Side-chain replacements in a nanobody against a LytTR-type domain

The target was the HTH LytTR-type domain-containing protein from Paenibacillus, possibly a single domain of it: MKIPVVRMKTTGDVDKDFVEIDLVKDVNFVYKWQKTKNSIECLAFFTSNGTYLALTTLREASISFSKYGYKPLDSSTLVNLSRIMETEPAENGSKITFIDHTVTFVRRKLI

The starting nanobody, numbered sequentially along its chain, was: DVQLQASGGGSVQAGGSLRLSCVASQNLNDNWILGWYRQVPGSQRERVALILEDDASYAGSVEGRFTISRDNAKNSIYLQMNNLKPEDSAVYYCRAVLTSTYWGQGTQVTVSS

Computed backbone of the complex, before any changes:
């Protein structure tokens, strides 16, 4: 389940900036990202150790990552269901807390 | 608080089948994230299968052999395990997530060659 990615906030060190991450073990959620509104769409991978980028689309990832337990929980976010610890209601959706205690918000009501 | 009771484990020869069940003490609906995990001694629990609504996913080692299902009317989660291999021997735990994470007590599966 490891994929090649580049660090969003690069250090200039190739060995730190270009790494592999494990889709199942390392990643909490994935979202659409562009450096500017005219840039090519990238996909951002949120991990406990930072955010990483790959040159792919949310649509392609929603298909290929579903077998690893990722589900789209709104139009901009794929969530790794195996890393969810709890959910709570929020005004416009749900608050998701992951096993590393980080948090994201999605528009899907899970409660 | 939710209690999960896992059952259906046992001993079987390689190539055999088992059906695991997990019954919840509260009503389950489609918003619950449901799953089965397994653990051999000395290792971490590993994901076997997950389901949200009707959308199921599987570990690569069990895909095509195992099927997760839910029956909300019976507050139950199932794992149909076909073509069992000795490598499938483990304690199997059901997992349910909504406002918190709940685990079943585990059920032992032993597959002999």
């Amino acid at each position: 389940m490891k994929i090649p990615v580049v660090r969003m906030k690069t250090t200039g060190d190739v060995d730190k900036d270009f790494v592999e991450i494990d889709l199942v073990k390392d990643v909490n959620f994935v979202y659409k990202w562009q450096k500017t509104k005219n840039s090519i769409e990238c996909l951002a991978f949120f991990t406990s150790n930072g955010t990483y980028l790959a040159l792919t689309t949310l649509r392609e990832a929603s298909i290929s990552f579903s077998k690893y337990g990722y589900k789209p929980l709104d139009s901009s976010t794929l969530v790794n269901l195996s890393r969810i610890m709890e959910t709570e209601p929020a005004e416009n959706g749900s608050k998701i807390t992951f096993i590393d205690h980080t948090v994201t918000f999605v528009r899907r009501k899970l409660i | 608080d939710v209690q999960l009771q896992a059952s259906g484990g046992g001993s079987v020869q390689a190539g055999g089948s088992l059906r695991l069940s997990c019954v919840a003490s509260q009503n389950l609906n489609d918003n619950w994230i449901l799953g089965w995990y397994r653990q051999v001694p000395g290792s971490q629990r590993e994901r076997v299968a997950l389901i949200l609504e009707d959308d199921a996913s599987y570990a690569g080692s069990v895909e095509g052999r195992f099927t997760i299902s839910r029956d909300n009317a019976k507050n139950s989660i199932y794992l149909q395990m076909n073509n069992l291999k000795p490598e499938d021997s483990a304690v199997y735990y059901c997992r349910a997530v909504l406002t918190s994470t709940y685990w079943g007590q585990g059920t032992q599966v032993t597959v002999s060659s």

All structures and binding effects described here were predicted by computer, and none was measured in an experiment.

We began with Arg95Met, which the calculation placed below the starting design. Arg95, in the binder's CDR3, had made a hydrogen bond to the backbone of target Ile84. Methionine is similarly long and flexible but cannot donate such a bond, which may be why this variant found no reliable position on the target.

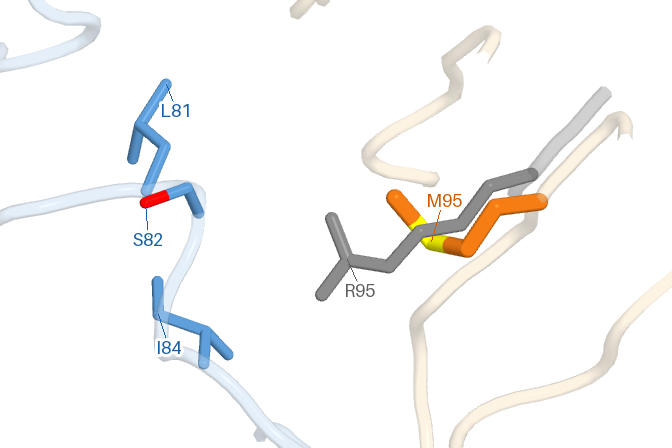
Arg95Met beside target Leu81, Ser82 and Ile84, with the old side chain in gray, the new one in orange and the target's residues in blue. Only one of the repeated predictions is pictured each time, with dashes for its possible hydrogen bonds; the description keeps to bonds found in a majority of the models.

Relative to the starting design, Thr101Val weakened the predicted association. Thr101, also in CDR3, had bonded to the backbone of target Met85, in a strand, through both its main chain and its side chain. Valine has nearly the same shape but no hydroxyl. The modelled complex became uncertain, suggesting that the hydroxyl helped hold the loop against the strand.

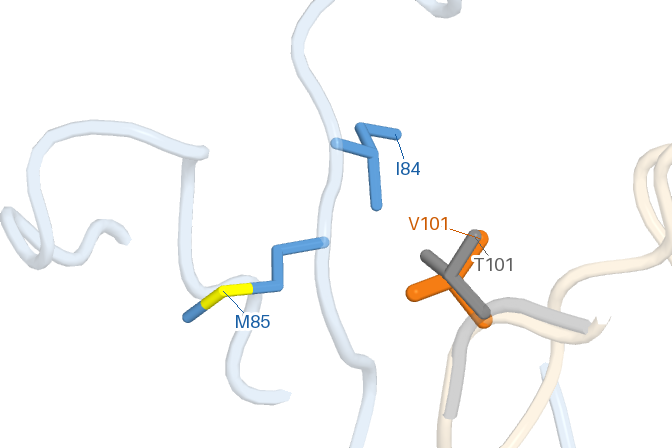
Thr101Val near target Ile84 and Met85.

Thr99Arg made for a far better predicted binder and became the working design. This CDR3 threonine had only grazed target Glu86, Thr87 and Ile111, and the arginine likewise just brushed Glu86 and Thr87. The new contacts appeared elsewhere: binder Tyr37 and Arg95 settled against target Ser82, and Arg95 bonded to the backbone of target Leu81. A positive charge near Glu86 may have helped, but no salt bridge was seen, so the benefit could have been indirect.

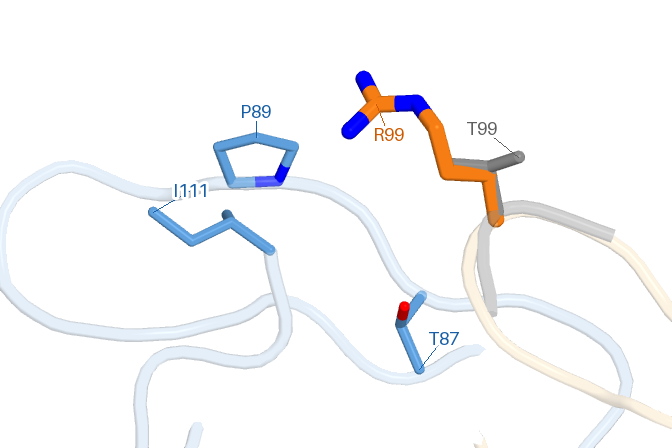
Thr99Arg with target Thr87, Pro89 and Ile111.

Predicted affinity for the Asn29Phe variant fell sharply. Asn29, in CDR1, had held no lasting contact with the target, yet with phenylalanine there the binder could not be placed reliably. The contacts did not explain this, although a bulky ring might have disturbed the loop.

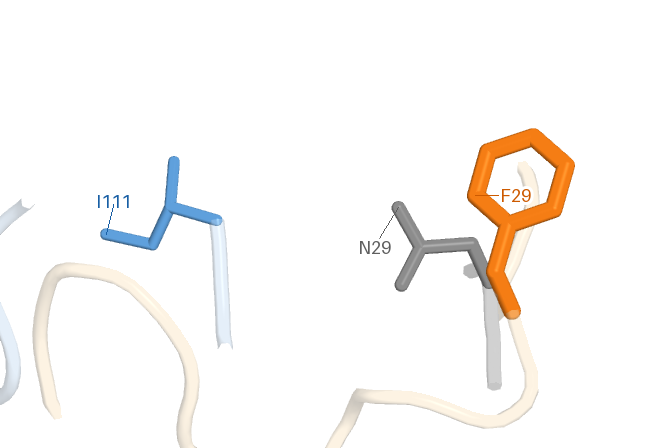
Asn29Phe near target Ile111.

Next door, Asp30Tyr came out below the working design in the calculation. Neither side chain touched the target consistently, but the contacts that binder Tyr37 and Arg95 had gained at target Leu81 and Ser82 disappeared. Perhaps a change in CDR1 had shifted the way the whole binder sat.

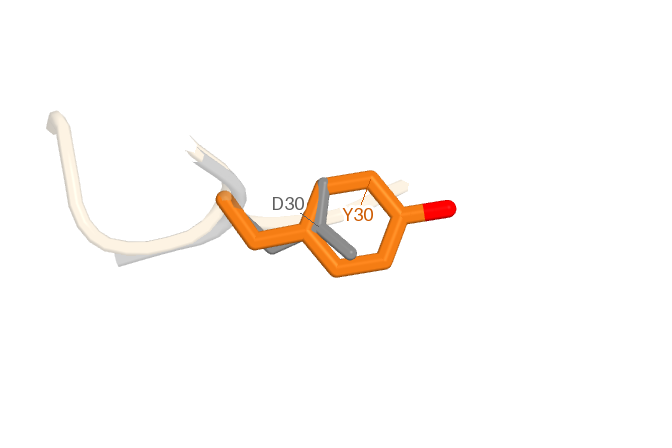
Asp30Tyr, with no target residue near enough to be drawn.

Compared with the working design, Leu52Ile greatly weakened the predicted association. Leu52, in CDR2, had rested against target Leu81 and Arg108, and its isomer gave no dependable arrangement of the complex. Isoleucine is just as hydrophobic but branches closer to the backbone, so shape was the likely problem.

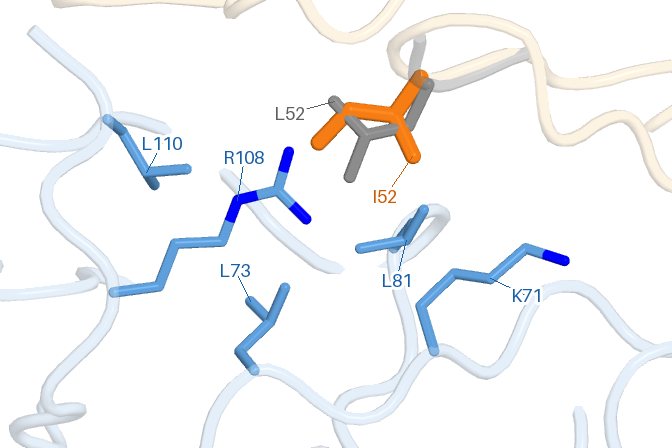
Leu52Ile among target Lys71, Leu73, Leu81, Arg108 and Leu110.

Asn31Pro made for a worse binder in the model. Proline kept this CDR1 position in contact with target Leu110, but binder Tyr37 and Arg95 no longer lay against target Ser82. Proline restricts the backbone and lacks asparagine's polar amide, and either difference could have mattered.

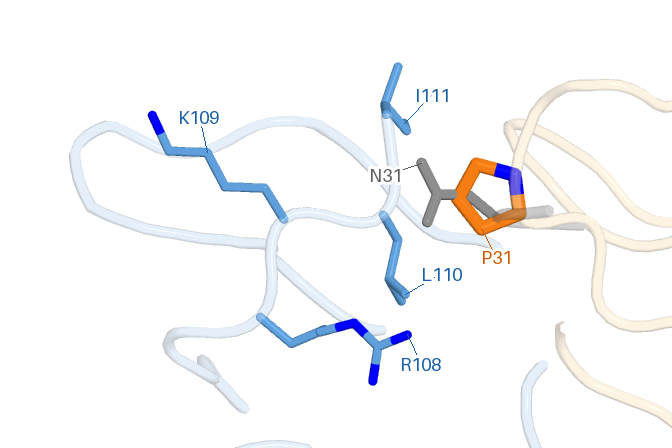
Asn31Pro beside target Arg108, Lys109, Leu110 and Ile111.

Predicted affinity went down with Ile33Val. Both side chains at this CDR1 position touched target Leu81, in a helix, but with valine the contacts of binder Tyr37 and Arg95 around target Leu81 and Ser82 were lost. Isoleucine's extra carbon probably filled this hydrophobic patch more snugly.

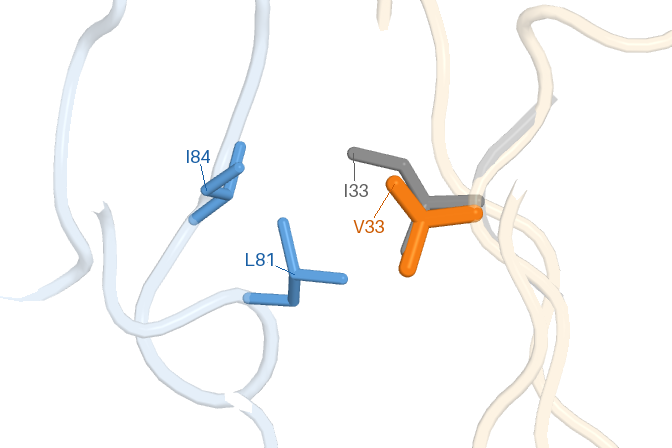
Ile33Val facing target Leu81 and Ile84.

Back in CDR2, the calculation put Leu52Ala far below the working design. Leucine had reached target Leu81 and Arg108, whereas the alanine variant had no well-defined place on the target. A lone methyl group was presumably too short to span that space.

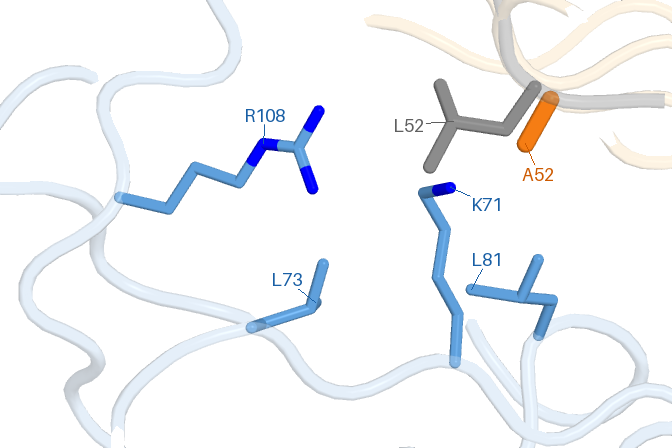
Leu52Ala with target Lys71, Leu73, Leu81 and Arg108.

Relative to the working design, Arg99Tyr greatly weakened the modelled association. The binder's arginine had made only glancing contact with target Glu86 and Thr87, yet tyrosine left the whole docking in doubt. Since arginine had now outperformed both threonine and tyrosine, its charge or flexible reach seemed useful, though the direct contacts could not show why.

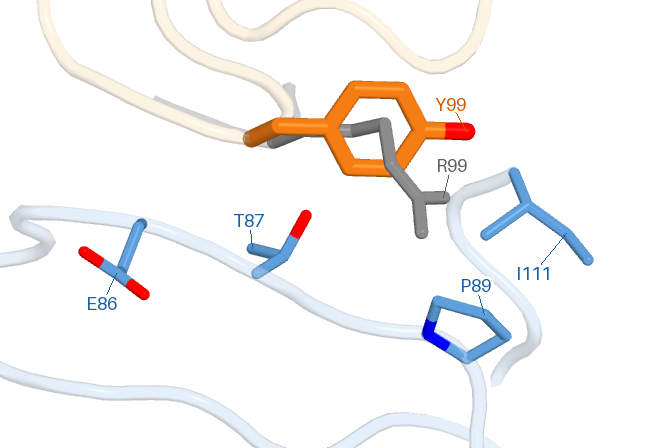
Arg99Tyr near target Glu86, Thr87, Pro89 and Ile111.

Leu52Phe made for a better predicted binder and was carried forward. Where leucine had touched target Leu81 and Arg108, the ring lay against Leu81 and Lys71, and neighbouring binder Glu53 gained a salt bridge to that lysine. Three binder contacts were given up: Asn31 with target Leu110, Tyr37 with target Ser82, and Arg47 with the backbone of target Lys67. Taken with the isoleucine and alanine results, this suggested a site suited to a large hydrophobic group with no branch next to the backbone.

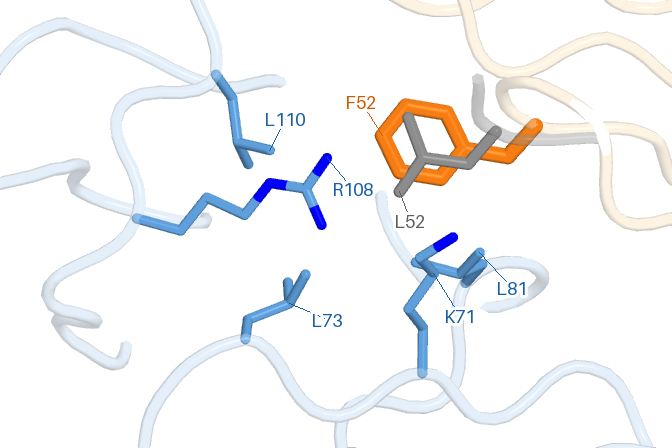
Leu52Phe among target Lys71, Leu73, Leu81, Arg108 and Leu110.

Predicted affinity for the Leu98Thr variant dropped. Leu98, in CDR3, had paired its backbone with that of target Thr87 and leaned on target Ile111. Threonine kept a hydrogen bond to Thr87 but lost both the backbone pairing and the hydrophobic contact. Binder Asn31 regained target Leu110, apparently too little to compensate.

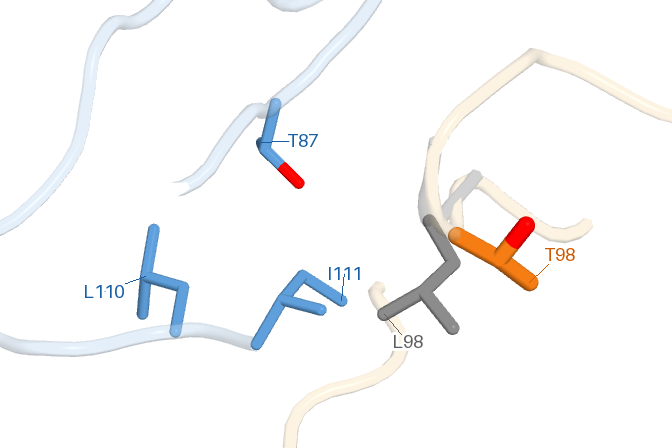
Leu98Thr beside target Thr87, Leu110 and Ile111.

The calculation placed Ser57Ala above the working design, and this replacement was kept as well. Serine at this CDR2 position had touched target Lys67, while alanine sat against Tyr68 in the same helix. Binder Arg47, in the framework, gained a contact with target Val24 and a bond to the backbone of Tyr68, and binder Asn31 returned to target Leu110. A small nonpolar group probably fitted this helix better than a hydroxyl did.

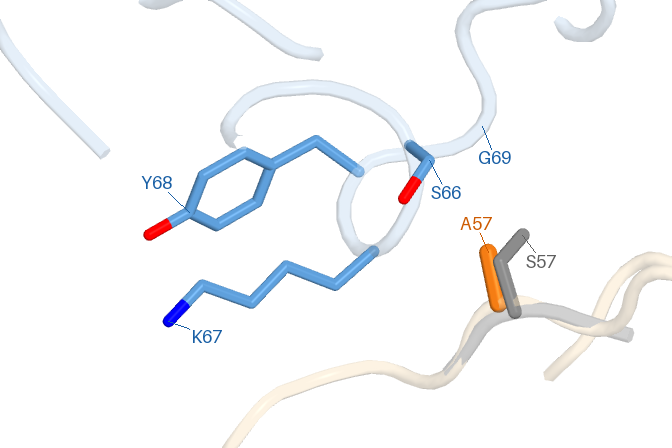
Ser57Ala against target Ser66, Lys67, Tyr68 and Gly69.

Compared with the new working design, Glu53Met weakened the predicted association. Glu53, in CDR2, had formed salt bridges with target Lys71 and Arg108, and neutral methionine merely skimmed Arg108. Binder Arg99 gained a backbone bond to target Thr87, but the lost charge pairing seemed to count for more.

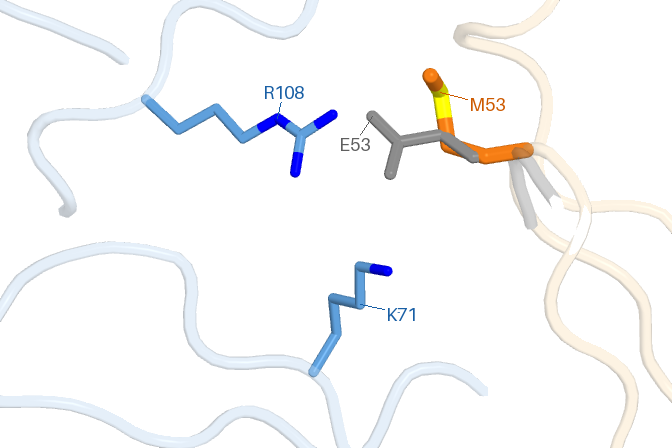
Glu53Met with target Lys71 and Arg108.

Ala57Gly made for a much worse predicted binder. Without its methyl group, the position lost target Tyr68 and only brushed Ser66, Lys67 and Gly69. Binder Tyr37, Arg47 and Tyr58 picked up contacts with target Ser82, Tyr68 and Lys67 respectively, so new contacts alone were no sign of improvement. Glycine may have both left a gap and loosened the backbone.

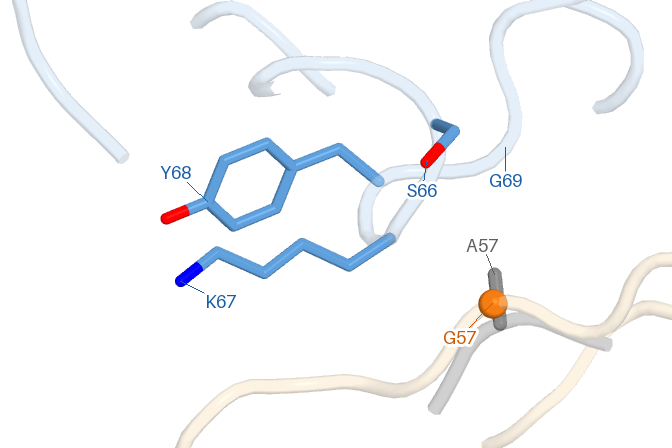
Ala57Gly near target Ser66, Lys67, Tyr68 and Gly69.

Predicted affinity declined with Leu50Ser. Leu50, in CDR2, had covered target Leu81 and Ser82, whereas the small polar serine only came near target Gly69. Binder Arg99 again gained a backbone bond to target Thr87, but the loss of hydrophobic cover on the helix probably outweighed it.

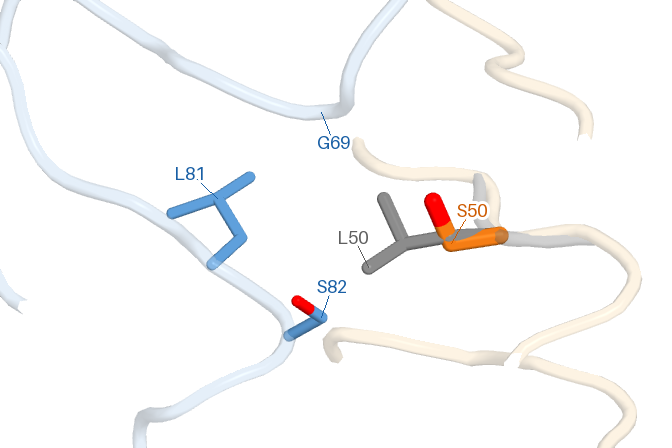
Leu50Ser with target Gly69, Leu81 and Ser82.

The calculation put Glu53Asp about level with the working design, which kept its glutamate. The shorter acid preserved both salt bridges and also nestled against target Lys71, while binder Ala57 lost target Tyr68. Set beside the methionine result, this suggested that charge mattered more here than length.

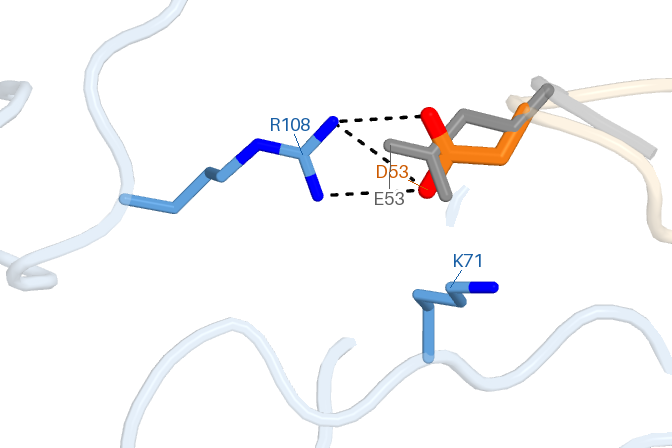
Glu53Asp with target Lys71 and Arg108.

Relative to the working design, Arg95Gly greatly weakened the predicted association. The binder's arginine had bonded to the backbone of target Ser82 and Ile84. Glycine made no lasting contact, and binder Arg47 also came away from target Val24. As with methionine, the likely cause was the loss of a long hydrogen-bond donor.

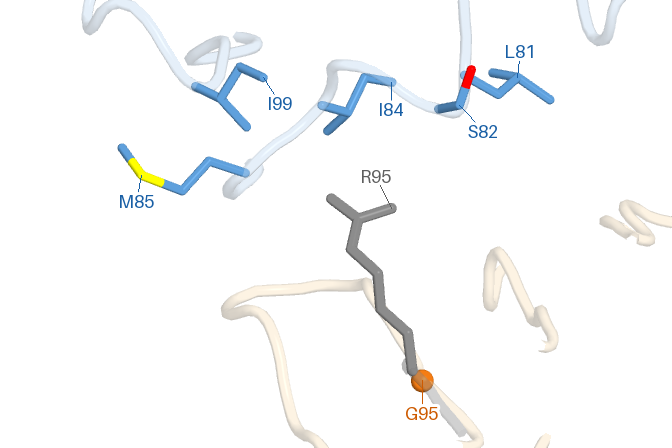
Arg95Gly with target Leu81, Ser82, Ile84, Met85 and Ile99.

The best design overall therefore carried Leu52Phe + Ser57Ala + Thr99Arg. It was predicted to bind far better than the starting nanobody, and its interface was modelled with confidence.

Its sequence was: DVQLQASGGGSVQAGGSLRLSCVASQNLNDNWILGWYRQVPGSQRERVALIFEDDAAYAGSVEGRFTISRDNAKNSIYLQMNNLKPEDSAVYYCRAVLRSTYWGQGTQVTVSS

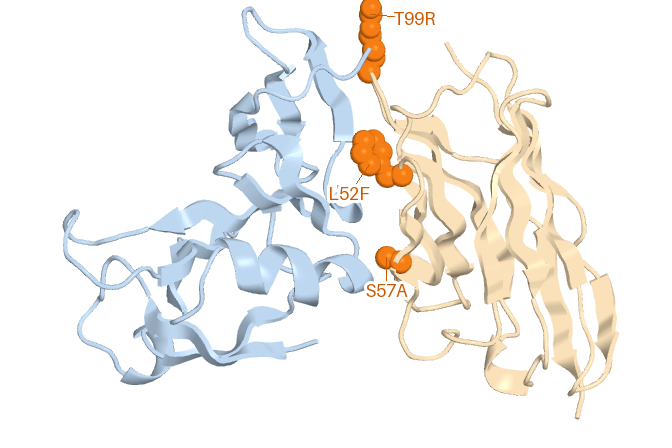
The whole final complex, with the target in pale blue, the binder in pale orange and the side chains that differ from the start as orange spheres.

So what did this target want? The predictions favored substantial hydrophobic side chains around target Leu81, supplied by binder Ile33, Leu50 and Phe52, whose ring finally also reached target Lys71, Arg108 and Leu110. Beside that patch they favored an acid, glutamate or aspartate, at binder position 53 to meet target Lys71 and Arg108, with binder Asp55 also pairing with Lys71. Against target Tyr68, alanine at binder position 57 did better than serine or glycine.

In CDR3, the predictions favored residues that bonded to the target's backbone: Arg95 to Ser82 and Ile84, Thr101 to Met85, and Leu98 to Thr87, the leucine adding hydrophobic contact. They also preferred arginine at binder position 99, despite how little it touched. They disfavored shrinking the hydrophobic side chains, isoleucine at 52, and removing the polar groups at 53, 95 or 101. Aromatic rings at 29, 30 or 99 and proline at 31 were also best avoided, even where the original residue had seemed to do little.